# Mutating a minibinder against a Nostocales aspartic protease

The target is a retroviral-like aspartic protease family protein from Nostocales.

Target sequence: MLRIYETEALVDTGAVRTVLPMSIALELGLRIRGQQIAQYANGNEESIGVTEPVIIELVGREITEATLVTGNIVLIGQTVLETLDLLVDCRNQRLLPNPEHPNYPVMRI

Starting binder: RPLTPDEREVRRVRRRLYRKYKHLGPAEFRERAEGDMRAYIEENYPDLADELLAMVPLVPRRVRLRRAPASQ

This is the structural model for those sequences.
């Protein structure tokens, strides 16, 4: 049986990858499949867990991707926006389908 | 499209603010990260502020998440 978790996320066009808190990964029953090493400007390194694939649905569209596990916030990154062909209306702080293809997403390859 | 050096710096600052505030809940994170990002951009890039702020909005949205089934 599929577990579905519905929550408020922040769409962060400044982030490349989508991020989940560990608590939500546990609620979904996700396993950690790998690690990503993050290096900071001071040379320090942090290992961040990478989940098995997660189906992410927003604005009536969905994508499957592996996510990073850290923090207490679901962040939706740029890869999700590009794949789902969603634009950010910065003036009104909302997501919109690409007006060139409002009824279906177009992914560039 | 490659980012300009200014755009790369703004993204680097955004990642730093994520680390600073990632322990907060989403509303408090958004408030503090947006405030700090706006202050940074307006102080350091006043002529480009509107353009650079448009690159890093934090927009709340409801999402549904579920585990992907194994491929067969």
């Amino acid at each position: 049986m599929l577990r579905i978790y519905e929550t408020e996320a922040l769409v962060d066009t400044g982030a490349v990858r989508t991020v989940l808190p560990m608590s939500i990964a546990l609620e979904l029953g996700l396993r950690i499949r790998g690690q990503q090493i993050a290096q900071y400007a001071n040379g320090n390194e942090e290992s961040i867990g990478v989940t098995e694939p997660v189906i992410i649905e927003l604005v009536g569209r969905e994508i499957t991707e592996a996510t990073l596990v850290t923090g207490n916030i679901v962040l939706i990154g740029q890869t999700v926006l590009e794949t789902l062909d969603l634009l950010v209306d910065c003036r009104n702080q909302r997501l919109l389908p690409n007006p060139e293809h409002p009824n279906y997403p177009v992914m560039r390859i | 499209r490659p980012l300009t050096p200014d755009e790369r710096e703004v993204r680097r600052v955004r990642r730093r603010l994520y680390r600073k505030y990632k322990h907060l809940g989403p509303a408090e994170f958004r408030e503090r990260a947006e405030g700090d990002m706006r202050a940074y951009i307006e102080e350091n890039y006043p002529d480009l502020a509107d353009e650079l702020l448009a690159m890093v909005p934090l927009v709340p949205r409801r999402v549904r998440l579920r585990r992907a089934p194994a491929s067969q």

All structures and binding outcomes here are computed predictions, not measurements.

1. The first round tries Pro26→Arg in the binder's second helix, where proline rests against target Leu10 and Ile73. Predicted binding worsens sharply, and the starting design remains the reference. The variant cannot be placed reliably on the target, perhaps because a long, charged side chain suits this hydrophobic patch poorly.

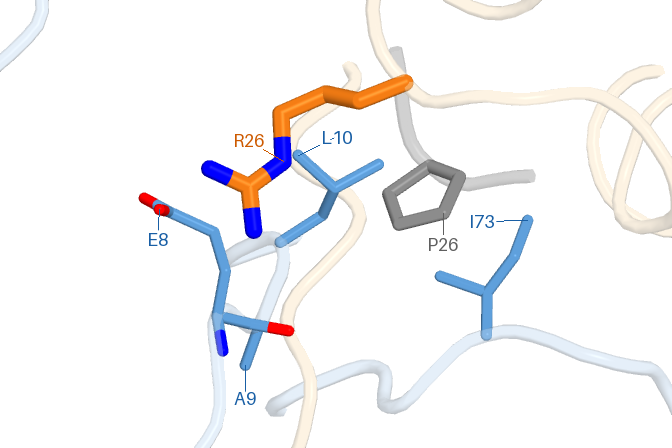
Pro26→Arg overlaid on the earlier complex, with the old side chain gray, the new one orange, and target Glu8, Ala9, Leu10 and Ile73 blue. These views use one predicted model apiece and draw its polar contacts as dashes; only those that persist from model to model count as bonds in the text.

2. Pro26→Leu/Arg61→Gln changes the same proline and a strand arginine that pairs its backbone with target Ala9 and touches Leu95. The predicted advantage goes to the variant, which becomes the reference. Leu26 adds contacts with target Glu8 and Ala9, while Gln61 adds target Val11 and Leu58. Fuller packing at either site could explain the gain.

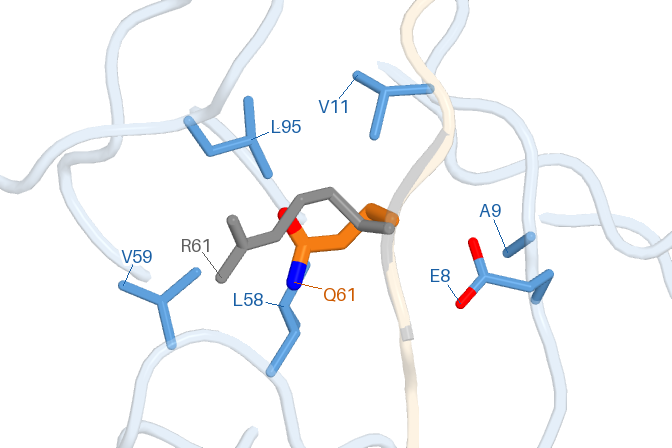
Arg61→Gln beside target Ala9, Val11, Leu58 and Leu95.

3. Lys22→Gln replaces a first-helix lysine that forms a salt bridge with target Glu46 and hydrogen bonds with Thr70 and the Asn72 backbone. The variant is expected to fall short of the reference. Glutamine keeps only the backbone bond, so the lost side-chain interactions probably account for the cost.

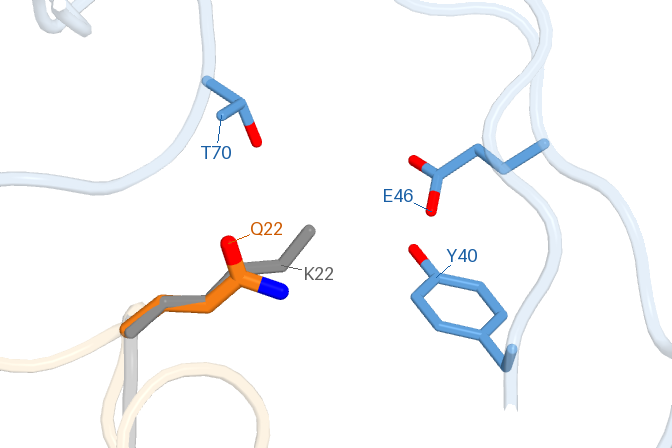
Lys22→Gln near target Tyr40, Glu46 and Thr70.

4. Lys22→Pro puts proline at that same site facing target Glu46, Thr70 and Asn72. Modelled binding worsens. A backbone bond to Asn72 survives, but the lysine's other interactions go, as do the bonds from binder His23 to target Asn72 and binder Met55 to target Thr13. Proline may also disturb the helix end.

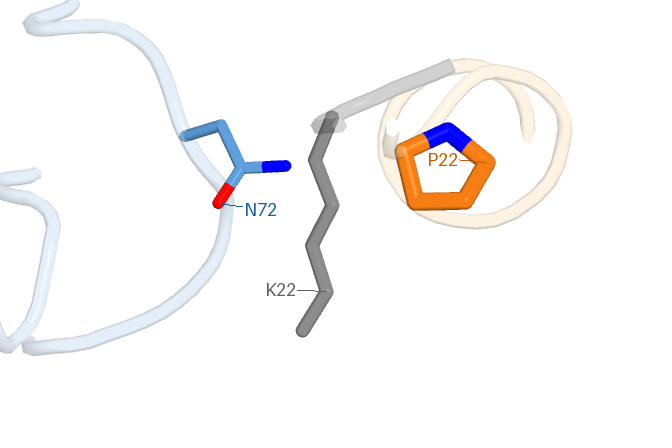
Lys22→Pro near target Asn72, with the old binder overlaid on the new complex.

5. Leu26→Val shortens the side chain lying across target Glu8, Ala9, Leu10 and Ile73. The computed comparison favors the reference. Valine reaches only Leu10 and Ile73, as proline did, which suggests that leucine's extra reach matters in its own right.

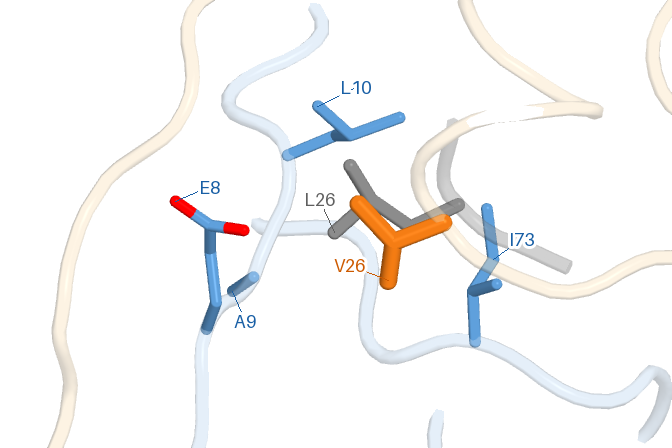
Leu26→Val against target Glu8, Ala9, Leu10 and Ile73.

6. Leu26→Ala/Leu58→Val trims that leucine further and alters a binder strand residue that lies against target Asp12. The variant is expected to fall far short of the reference. Ala26 touches only target Leu10 and Ile73, Val58 shifts to Leu10, and binder Pro60 loses its Leu10 contact. Thinner packing at position 26 likely contributes, though the two effects cannot be separated.

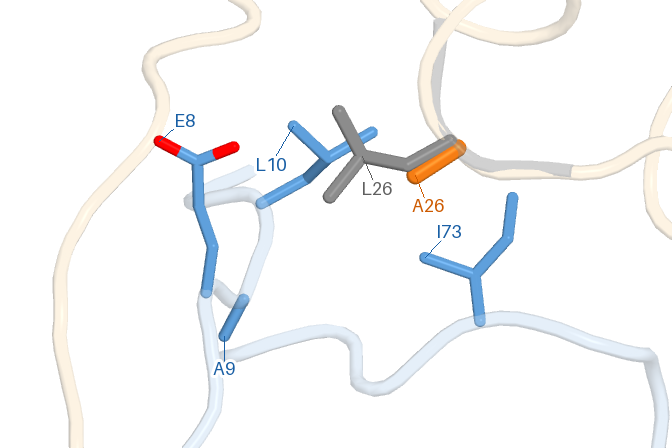
Leu26→Ala against target Glu8, Ala9, Leu10 and Ile73.

7. Lys22→Glu/Leu58→Ile reverses the charge facing target Glu46 and again changes the leucine beside target Asp12. Predicted binding worsens greatly. Glu22 only grazes target Asn72, and Ile58 moves to target Leu10. Repulsion from Glu46 is plausible, but this round and the previous one also share a β-branched residue at binder position 58 and the loss of Pro60's contact with Leu10.

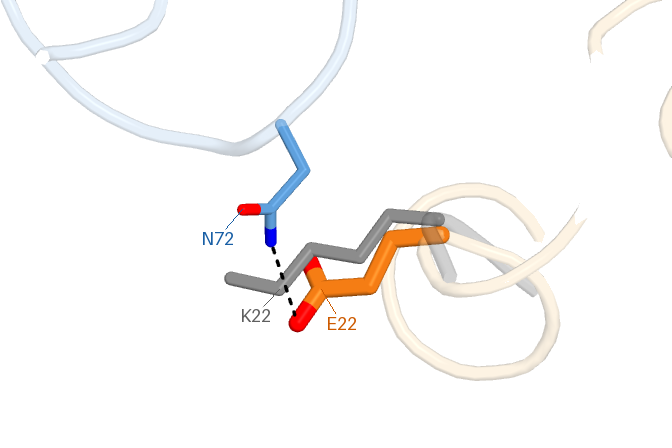
Lys22→Glu near target Asn72, with the old binder overlaid on the new complex.

8. Val63→Lys changes a mid-strand valine that pairs with the target Thr7 backbone and nestles among target Ala9, Leu58 and Ile76. The reference holds a large predicted advantage. No reliable bound arrangement emerges, most likely because burying a charge in this nonpolar pocket is costly.

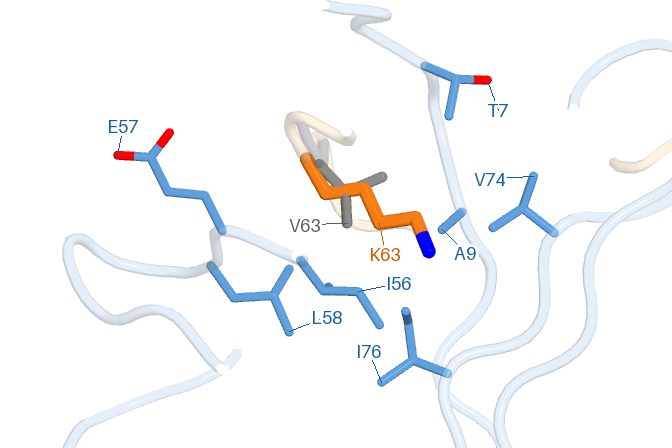
Val63→Lys among target Thr7, Ala9, Leu58 and Ile76.

9. Val59→Met lengthens a strand residue that pairs with the target Val11 backbone and touches Gln93 and Arg94. The variant is expected to bind less well than the reference. Methionine adds packing against target Val11, Val88 and Leu95, while binder Arg64 loses its salt bridge with target Glu57. The local contacts do not explain the decline.

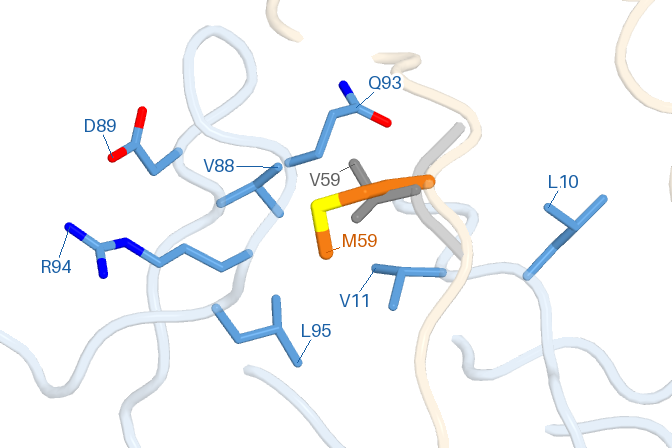
Val59→Met among target Val11, Val88, Gln93, Arg94 and Leu95.

10. Pro57→Ala/Arg67→Glu alters the loops flanking the binder strand. Pro57 touches target Val88 and Cys90, while Arg67 engages target Gly29, Leu30 and Glu52 but sits near the like-charged Arg31. Predicted binding improves, making this the reference. Ala57 hydrogen-bonds through its backbone to target Thr13, as binder Ala54 and Val56 now do. Glu67 moves to target Leu2 and Arg3, bonding with the latter's backbone. The amide hydrogen that proline lacked and relief from charge repulsion could each help.

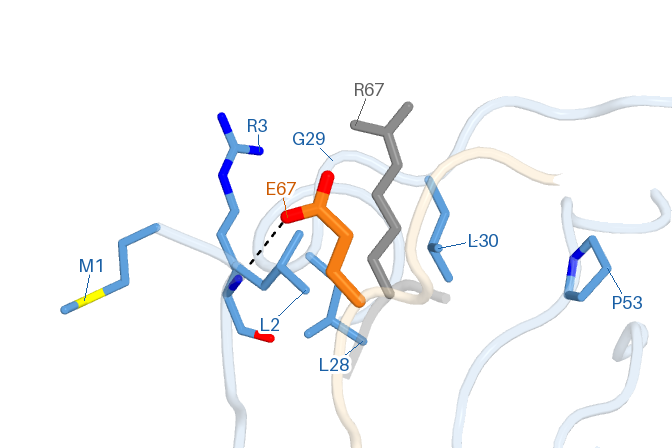
Arg67→Glu with target Leu2, Arg3, Gly29 and Leu30.

11. Arg11→Phe/Lys22→Gln changes a first-helix arginine that brushes target Thr13 and Gly14, and the lysine, which in this reference bonds with target Thr70 and Asn72 but no longer Glu46. The prediction is roughly a tie, and the reference stays. Phe11 lies against target Gly14, and Gln22 keeps only a backbone bond to Asn72. Glutamine may cost less with no salt bridge to lose, or phenylalanine may compensate.

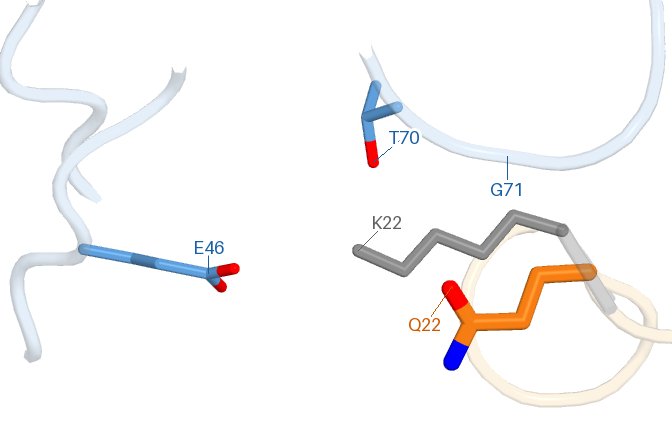
Lys22→Gln near target Glu46, Thr70 and Gly71.

12. Ala57→Thr/Glu67→Leu revisits the loop residues bonded to target Thr13 and Arg3, respectively. The variant is expected to trail the reference. Thr57 retains the backbone bonds and adds target Cys90, whereas Leu67 leaves target Leu2 and Arg3 for Leu30. Releasing the target's N-terminus seems the likelier cause, although neither mutation is tested alone.

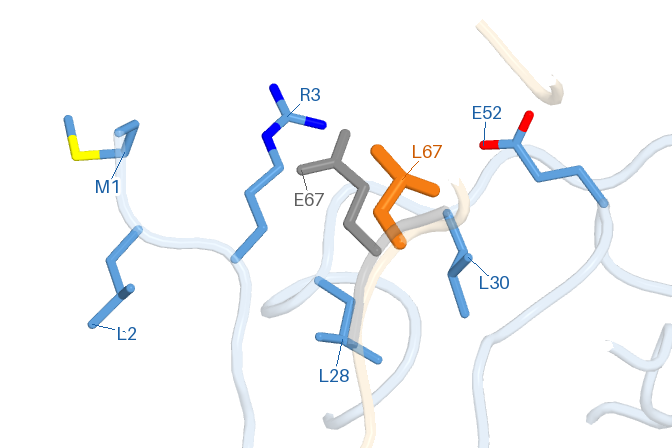
Glu67→Leu with target Leu2, Arg3 and Leu30.

13. Tyr18→Lys replaces a first-helix ring that leans on target Leu75. Modelled binding holds about level, and the reference is kept. Lysine forms a salt bridge with target Asp12 instead, apparently trading a hydrophobic contact for a charged one of similar worth.

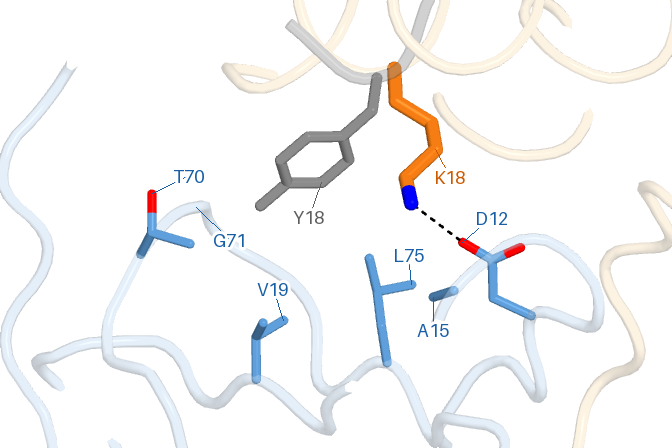
Tyr18→Lys near target Asp12 and Leu75.

14. Arg14→Tyr, one helical turn away, replaces an arginine salt-bridged to target Asp12. The computed advantage lies with the variant, which becomes the reference. Tyrosine hydrogen-bonds to Asp12 and rests against both it and target Gly14, while binder Lys22 regains its salt bridge with target Glu46. The ring probably helps by adding packing while preserving a polar link.

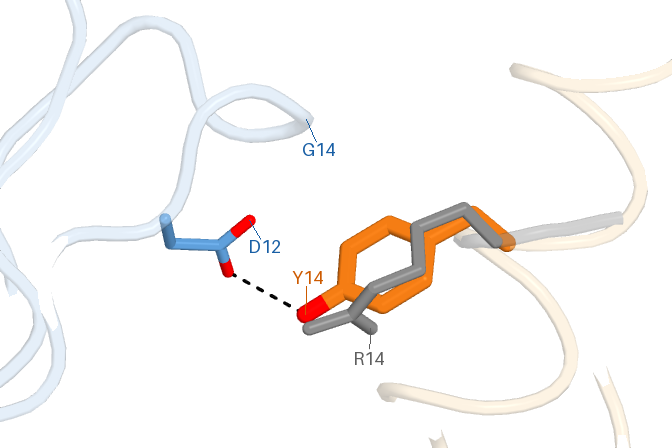
Arg14→Tyr beside target Asp12 and Gly14.

15. Met55→Thr/Val56→Asn changes the end of the binder's third helix and the following loop. Both backbones bond to target Thr13, and Met55 also bonds to Gly14. The variant is expected to fall below the reference. Thr55 keeps only the Thr13 bond, while Asn56 and binder Ala54 lose theirs. The original side chains may help hold this backbone in position.

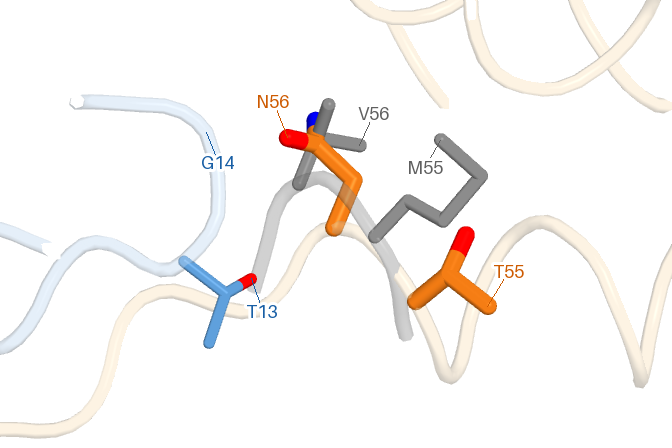
Met55→Thr/Val56→Asn beside target Thr13 and Gly14.

16. Pro60→Leu/Leu65→Ala changes two strand residues: the proline contacts target Glu8 and Leu10, and the leucine contacts target Leu28 and Ile56. Predicted binding drops steeply. Leu60 only skims the surface, and Ala65 retains just the backbone pairing with target Tyr5. Lost packing at either site, or both, is the probable cause.

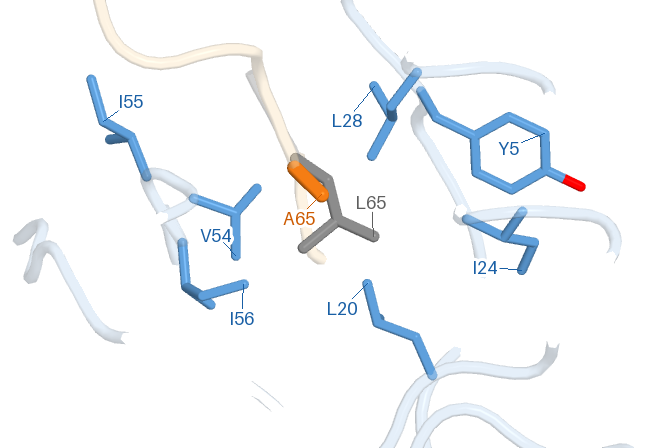
Leu65→Ala among target Tyr5, Leu28 and Ile56.

The best design is the one from round 14, carrying Arg14→Tyr/Pro26→Leu/Pro57→Ala/Arg61→Gln/Arg67→Glu. Its interface is modelled confidently, and it is predicted to bind far better than the starting design.

Final binder: RPLTPDEREVRRVYRRLYRKYKHLGLAEFRERAEGDMRAYIEENYPDLADELLAMVALVPQRVRLREAPASQ

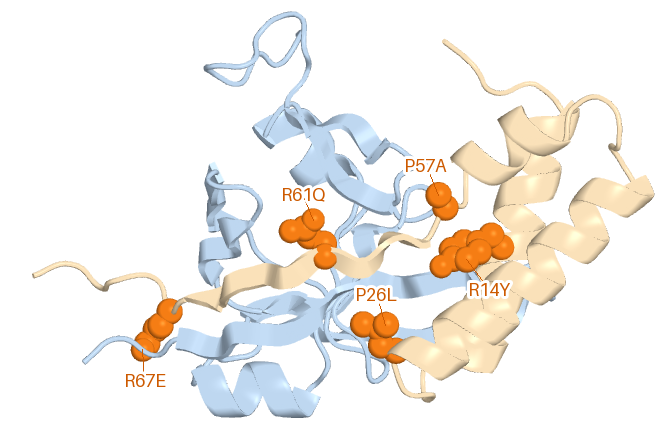
The whole final complex, with the target pale blue, the binder pale orange and the side chains that differ from the start as orange spheres.

For this target, the predictions favor a binder strand whose residues 59, 61, 63 and 65 pair with the backbones of target Val11, Ala9, Thr7 and Tyr5. Along the binder strand they prefer compact, nonpolar valines at 59 and 63 and, judging from paired mutations only, Leu58, Pro60, Gln61 and Leu65. The flanking loops fare best when binder residues 54 to 57 can offer backbone bonds to target Thr13 and Glu67 can reach target Arg3.

On the binder's helices, the predictions favor a hydrophobic side chain with leucine's reach at 26, tyrosine at 14 against target Asp12, and lysine at 22 facing target Glu46 and Thr70. Binder position 18 accepts tyrosine or lysine. They disfavor positive charge at 26 or 63, shorter side chains at 26, proline at 22, methionine at 59 and, less certainly, glutamate at 22 or β-branching at 58.